# Side-chain choices in a minibinder for a Roadblock/LAMTOR2 domain

The target is a Roadblock/LAMTOR2 domain-containing protein from Cardiobacteriaceae.

Target sequence: MATLEDYREKAFVNYCKAALTTFVEETPGVEAVLISTLDGFEITACSRDRDNTESVANLAAVGSSLFALGSSLATQFDLGASRSITIDNEKGKVYIQSISGGENNTLILMLESDQQAMLAHILYGSKKLSDSIGKRLSLMR

Starting binder sequence: MSQEELEEIAELFAEGLRRIFPNAEVVARPVQEPDGTIWFIADLAFIDEGLPPENWPKMRIYIEIN

Backbone model:
């Protein structure tokens, strides 16, 4: 079973940070993206505005609570394994999904964007990102 | 899944959201697409006593399952 110390391994964090940086560069409208543990502890993040650290911390806390809620509902009603959560308001969007490295080896990908971001780019890029990080995560076990 | 079960899940979703966002009024509903995709959609309005309710900040949260 992976622990916080496993996810903080330097090479993994560097891999994730590079992948997040590329995603932000390639996906117009994305303002911040982060990877957290299921209990909301930030592993790494990338934001377009480097002074946006409080916003990233708030995203991690709220996003992990939303993901836990969705997971609880899915388990209680024996629903499927794959989940995504979208938040939409007048200022922008938040997208939250799992990163799976196998059994009991899950992280959360979270991002926020402005209203101009194309949903198709977000979905495609986040799927690629989740798959690549999940593969790396599975190899650590 | 029955409509009754879907509406039960939607209400539990709303209850969970009220705990995460205690200053919000929350209404949630299920939507089942013809292809079998299920969404739970919640509309949140953030109480602002200085404004009429139609001007309270709004948020919509979607959960897609499979």
């Amino acid at each position: 079973m992976a622990t916080l110390e496993d996810y903080r391994e330097k090479a993994f964090v560097n891999y994730c940070k590079a992948a997040l940086t590329t995603f932000v560069e390639e996906t117009p409208g994305v303002e911040a993206v982060l990877i957290s543990t299921l209990d909301g502890f930030e592993i790494t993040a990338c934001s377009r505005d480097r002074d946006n650290t409080e916003s990233v911390a708030n995203l991690a806390a709220v996003g992990s609570s939303l993901f836990a809620l969705g997971s609880s509902l899915a388990t209680q009603f024996d629903l499927g394994a794959s989940r995504s959560i979208t938040i939409d308001n007048e200022k922008g969007k938040v997208y939250i999904q799992s990163i799976s490295g196998g059994e009991n080896n899950t992280l959360i990908l979270m991002l926020e964007s402005d209203q101009q971001a194309m949903l198709a780019h977000i979905l495609y890029g986040s799927k690629k990102l989740s798959d690549s990080i999940g593969k790396r995560l599975s190899l650590m076990r | 899944m029955s409509q009754e079960e879907l509406e039960e899940i939607a209400e539990l979703f709303a209850e969970g959201l009220r705990r995460i966002f205690p200053n919000a009024e929350v209404v949630a509903r299920p939507v089942q697409e013809p292809d079998g995709t299920i969404w739970f959609i919640a509309d949140l309005a953030f109480i602002d006593e200085g404004l009429p309710p139609e001007n309270w900040p709004k948020m919509r949260i979607y959960i897609e399952i499979n």

All structures and binding effects here come from computed models of the complex, not from measurements.

## Helix 1 and its surroundings

What does F13->K + F21->Y do in the binder's helix 1 and the following loop?

Result: The variant is predicted to bind much worse, so the starting design remains the parent sequence. F13 originally rests against the target's L69 and L73, and F21 against its V62. The altered binder cannot be placed reliably. A charged lysine among leucines is a plausible cause, though the tyrosine may contribute.

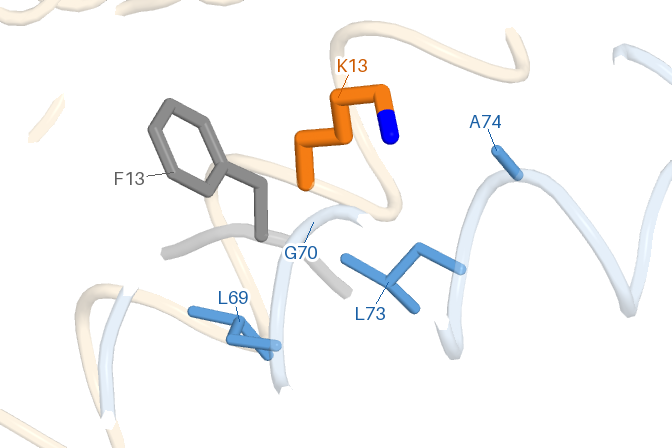
F13->K, with the old side chain in gray, the new one in orange, and the target's L69, G70, L73 and A74 in blue. Each close-up shows one of several predicted models, with close polar atoms joined by dashes; the text follows the consensus of the predictions, so the two can differ.

How does M1->V + E8->R, near the binder's N-terminus, fare?

Result: Predicted binding is about the same, and neither change is kept. V1 still touches the target's L79, and R8 its F77. Opposite charges serve similarly at position 8, suggesting that this contact uses the side chain's carbon stem.

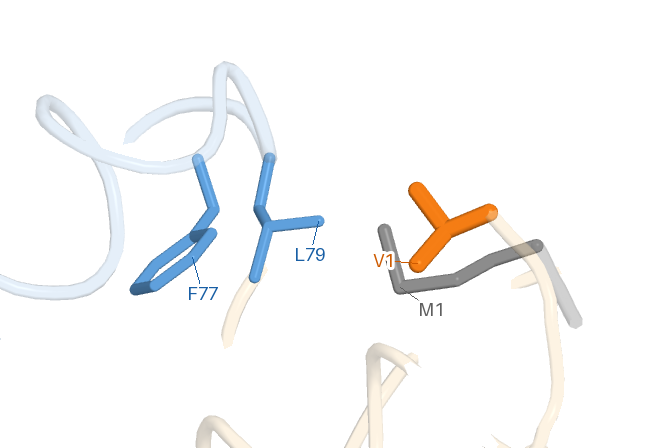
M1->V beside the target's F77 and L79.

What follows from I9->M + K58->Q, in helix 1 and strand 3?

Result: The pair is predicted to leave binding much as it was, and the parent sequence stays. M9 keeps isoleucine's contacts with the target's L73 and F77 and also reaches L79, without evident benefit. Binder position 58 only grazes the target's N89 either way.

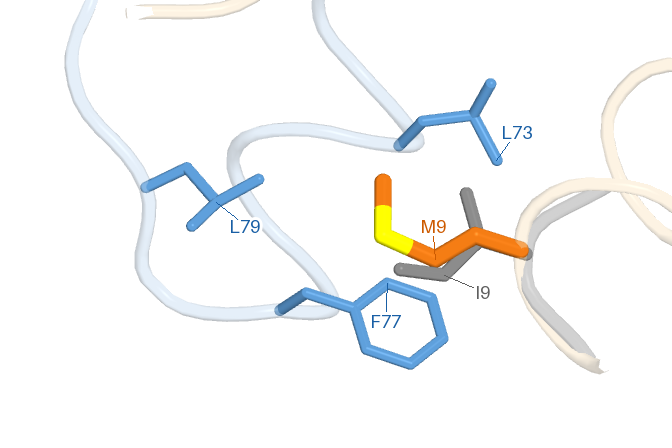
I9->M with the target's L73, F77 and L79.

What about L17->Y + M59->Q, in the same helix and strand?

Result: These changes are predicted to impair binding and are dropped. Y17 adds the target's L66 to its L69 contact, while Q59 adds the target's N89 to I87. Both bring polar groups to nonpolar partners, which may cost more than the added contacts return.

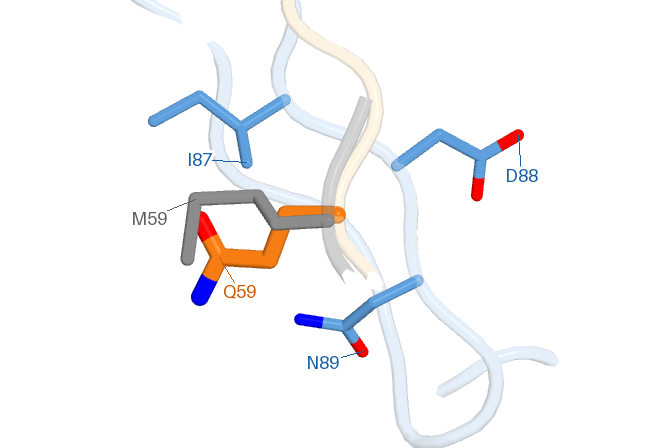
M59->Q near the target's I87, D88 and N89.

Does I9->V + W56->Y make a difference?

Result: The variant is predicted to bind about as well as the parent sequence, which is retained. The smaller valine still reaches the target's L73 and F77. Binder position 56, in a loop, makes no lasting target contact with either ring.

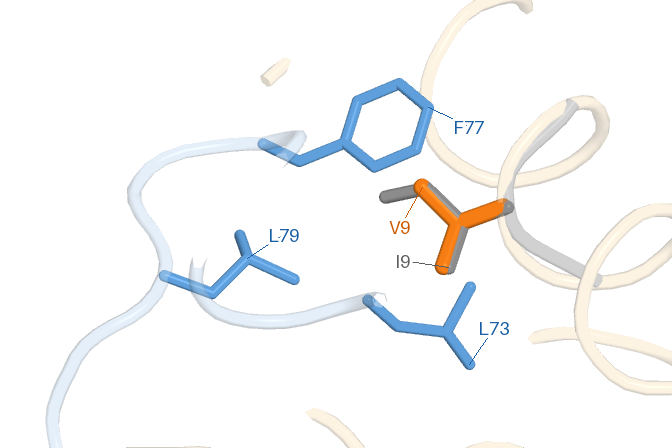
I9->V alongside the target's L73, F77 and L79.

## Strand 3 and the far end of helix 1

How does strand 3 respond to K58->E + I61->R?

Result: Binding is predicted to suffer greatly, and both changes are discarded. In the parent sequence, I61 lies against the target's I87, while K58 hardly reaches its N89. The variant has no dependable modelled position, perhaps because arginine forces a charge into a hydrophobic contact.

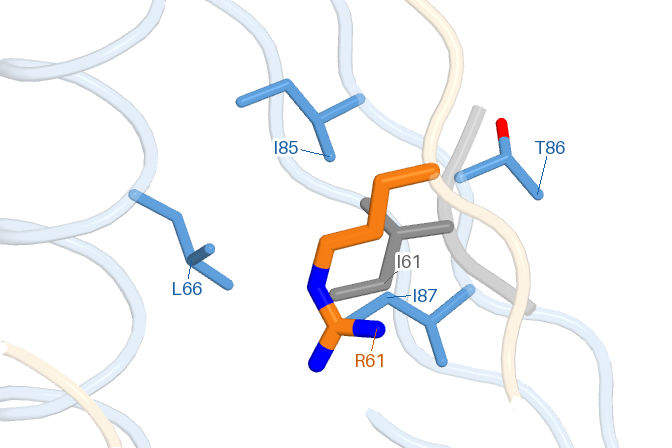
I61->R with the target's L66, I85, T86 and I87.

What happens with I20->A + F40->I, in helix 1 and strand 2?

Result: This pair is predicted to impair binding severely and is not kept. A20 loses isoleucine's hold on the target's S65 and L66, and I40 loses a faint contact with its L79. Lost nonpolar surface probably outweighs the new contacts between the binder's E64 and the target's R83 and S84.

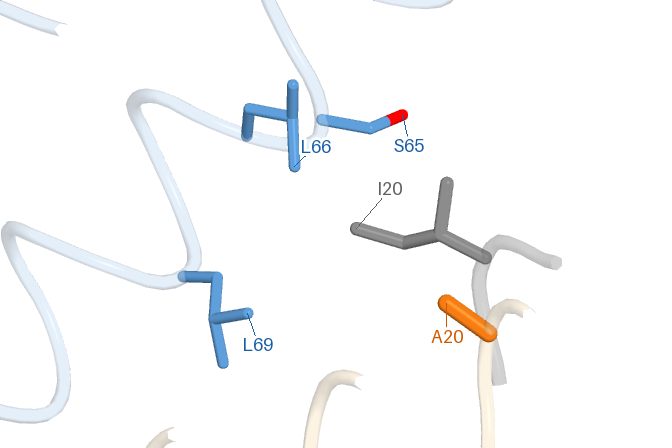
I20->A opposite the target's S65, L66 and L69.

What is the effect of M59->H + E64->D on strand 3?

Result: Predicted binding hardly moves, so the parent sequence stands. H59 keeps the contact with the target's I87 and adds a hydrogen bond to its N89, while the binder's M1 loses the target's L79. D64 preserves the backbone hydrogen bond to the target's S84.

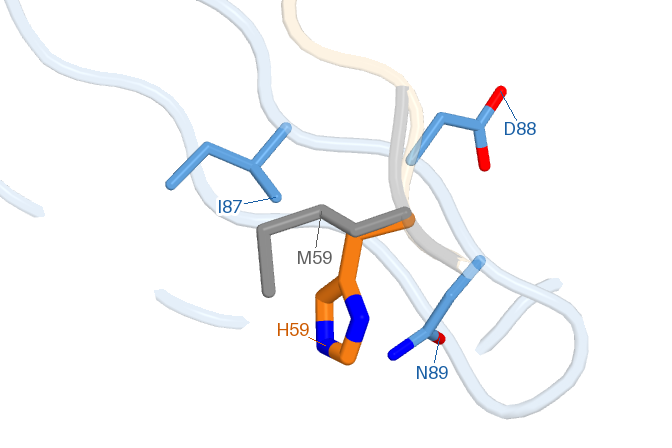
M59->H beside the target's I87, D88 and N89.

How does R60->I + Y62->W compare?

Result: It is predicted to bind similarly and is not adopted. Binder positions 60 and 62 keep their backbone hydrogen bonds to the target's D88 and T86, respectively, and tryptophan extends the ring contact from T86 to D88. Strands pair through main-chain atoms, which may explain the tolerance.

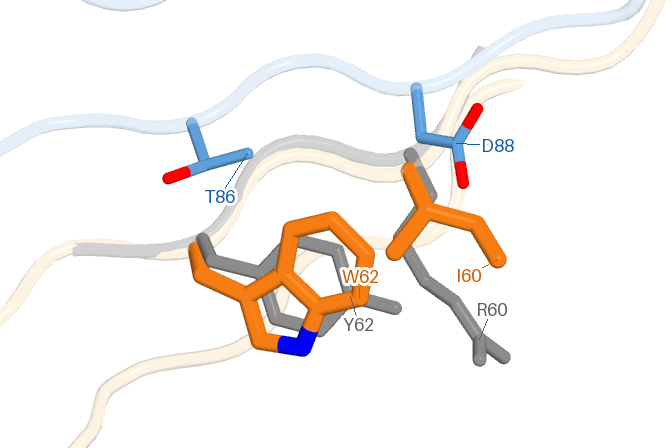
R60->I + Y62->W with the target's T86 and D88.

Where does L17->F + E64->H lead?

Result: The variant is predicted to bind worse and is set aside. H64 retains the backbone bond to the target's S84. F17, like the earlier tyrosine, touches the target's L66 as well as L69. An aromatic ring may be too bulky here, although neither ring is tested alone.

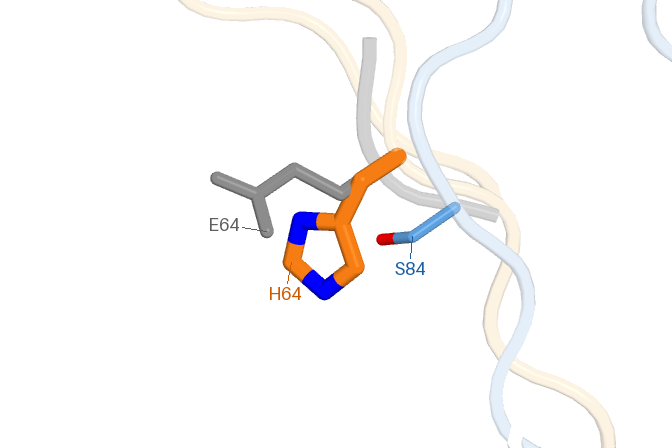
E64->H next to the target's S84.

What comes of I61->Y + N66->S, both on strand 3?

Result: A large loss of binding is predicted, and the parent sequence stays. Beforehand, I61 touches the target's I87 and N66 pairs with the backbone of its S82; afterward, the binder's placement is uncertain. Together with the arginine variant, this suggests that position 61 needs a compact nonpolar residue.

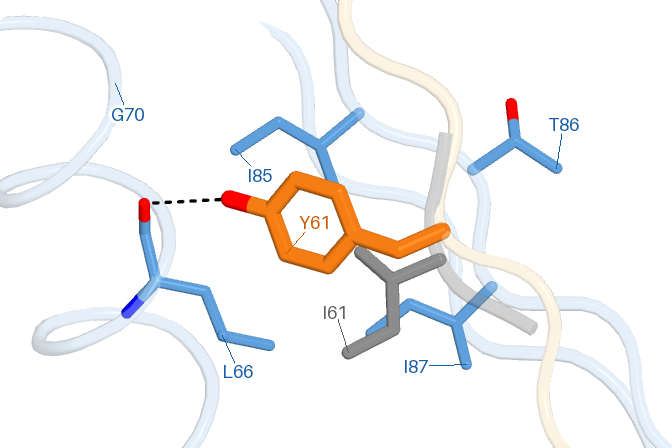
I61->Y among the target's L66, G70, I85, T86 and I87.

Does R60->N + E64->L alter binding?

Result: The changes are predicted to be roughly neutral and are not carried forward. The backbone bonds to the target's D88 and S84 both survive, again implying that these two binder positions contribute mostly through their main chain.

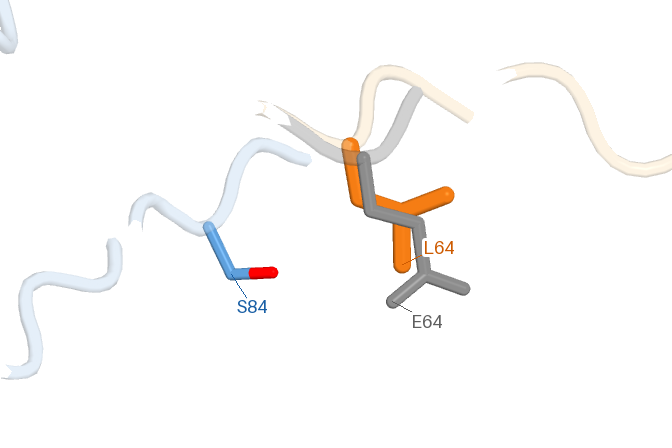
E64->L beside the target's S84.

## Helix 1 against the target's helical face

What does I9->V + I20->Y do?

Result: It is predicted to improve binding and becomes the parent sequence. V9 retains the target's L73 and F77, and Y20 its S65 and L66. Elsewhere, the binder's M1, I38 and E64 gain contacts with the target's F77, L79 and R83, respectively. The binder may settle differently, but neither change can take sole credit, and V9 also appears in a neutral variant.

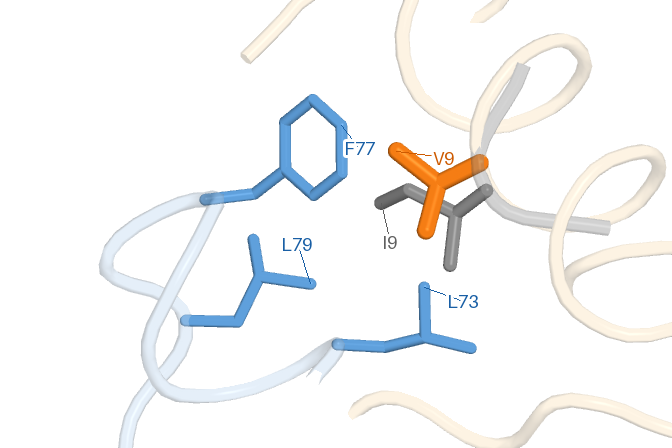
I9->V facing the target's L73, F77 and L79.

How does L17->I + Y20->I fare in this background?

Result: The variant is predicted to bind better and takes over as the parent sequence, carrying V9, I17 and the original I20. Both changed positions keep their partners, the target's L69 for 17 and its S65 and L66 for 20. The binder's F21 and I61 pick up the target's V62 and L66, respectively, while its L12 loses the target's L73. Isoleucine branches closer to the backbone than leucine, which may let neighbouring residues fit more snugly.

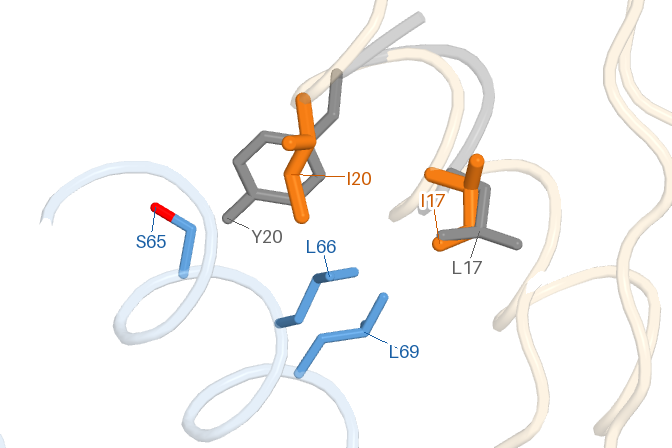
L17->I + Y20->I with the target's S65, L66 and L69.

What happens with M1->I + L12->A?

Result: Weaker binding is predicted, so neither change stays. I1 keeps the target's L79 but loses its F77, and A12 only brushes the F77 ring that leucine leans on. The binder's I38 also loses the target's L79. Shorter side chains probably leave this hydrophobic patch less covered.

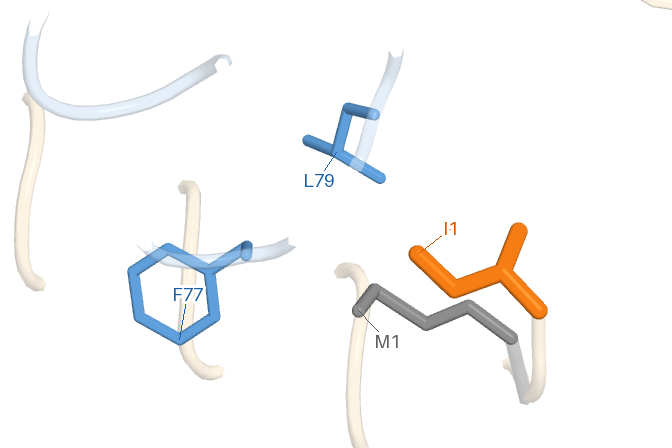
M1->I near the target's F77 and L79.

## The paired strands and the adjoining helix

What is the effect of Y62->N + I63->V on strand 3?

Result: Together they are predicted to improve binding, and both enter the parent sequence. N62 keeps the backbone bond to the target's T86 and replaces ring packing with another hydrogen bond, plausibly a good match for threonine's hydroxyl. V63 still meets the target's I85 but no longer its G70.

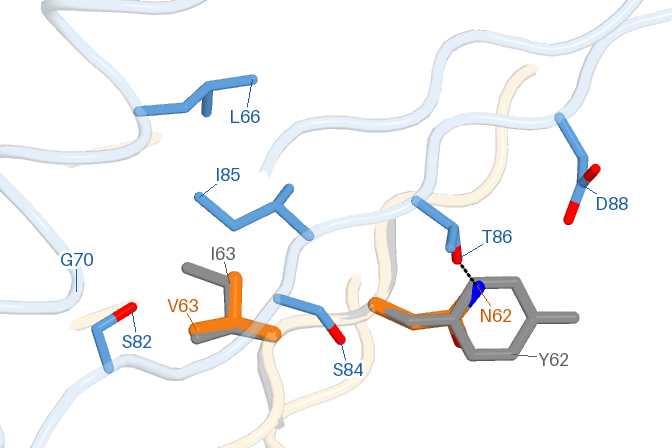
Y62->N + I63->V with the target's L66, G70, S82, S84, I85, T86 and D88.

What about N62->Y + I65->V on the same strand?

Result: This variant is predicted to bind worse, so N62 and I65 remain. Y62 gives up the extra hydrogen bond to the target's T86. V65 touches the target's A74 and L79 but loses G80, and the binder's I38 slips off L79. Either change could be responsible, and a new backbone bond from the binder's N66 to the target's L79 does not appear to compensate.

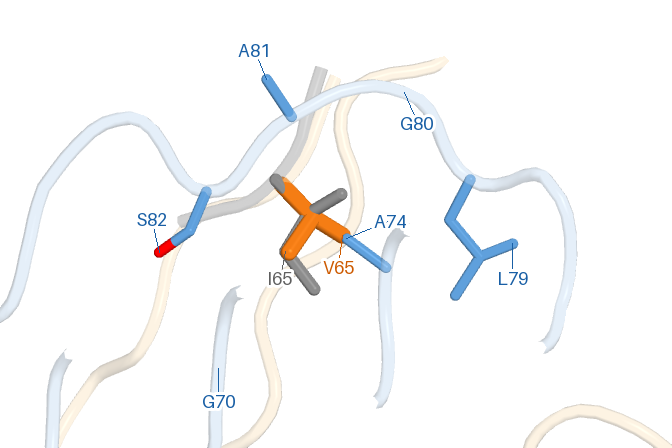
I65->V among the target's G70, A74, L79, G80, A81 and S82.

How does I17->L + I47->L, in helix 1 and a loop, compare?

Result: The pair is predicted to impair binding and is dropped. L17 still touches the target's L69, but the binder's I61 loses the target's L66, a contact that arrives with I17. Binder position 47 has no persistent target contact before or after, making position 17 the likelier cause.

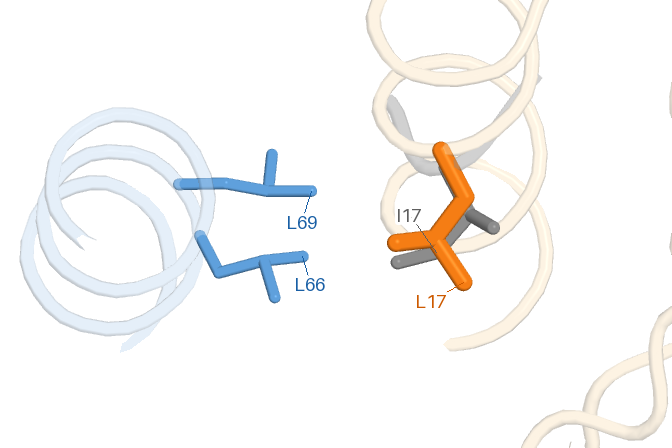
I17->L beside the target's L66 and L69.

## The whole interface

The best design carries I9->V + L17->I + Y62->N + I63->V and is predicted to bind far better than the start, with a confidently modelled interface.

Final binder sequence: MSQEELEEVAELFAEGIRRIFPNAEVVARPVQEPDGTIWFIADLAFIDEGLPPENWPKMRINVEIN

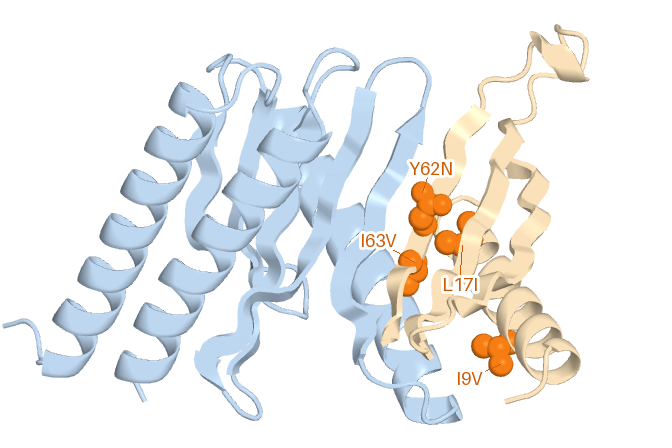
The final complex, with the target in pale blue, the binder in pale orange and side chains that differ from the start as orange spheres.

The predictions favor a binder that covers the target's helical face, from V62 to F77, and the nearby L79 with hydrophobic side chains. The binder's M1, V9, L12, F13, I17, I20 and F21 provide that cover, aided by I38 and F40. Position 9 accepts several nonpolar residues, position 17 appears to prefer isoleucine, and position 20 seems to need bulk.

Along the target's A81 to D88, the models favor backbone pairing with strand 3, supported by the binder's aliphatic I61, V63 and I65 and by N62 hydrogen bonding to the target's T86. Binder positions 60 and 64 tolerate varied side chains.

Since all changes come in pairs, the warnings are inferences. The predictions argue against charge at binder positions 13 and 61, aromatic rings at 17 and 61, and alanine at 12 and 20. Added contacts alone are no guarantee of better predicted binding.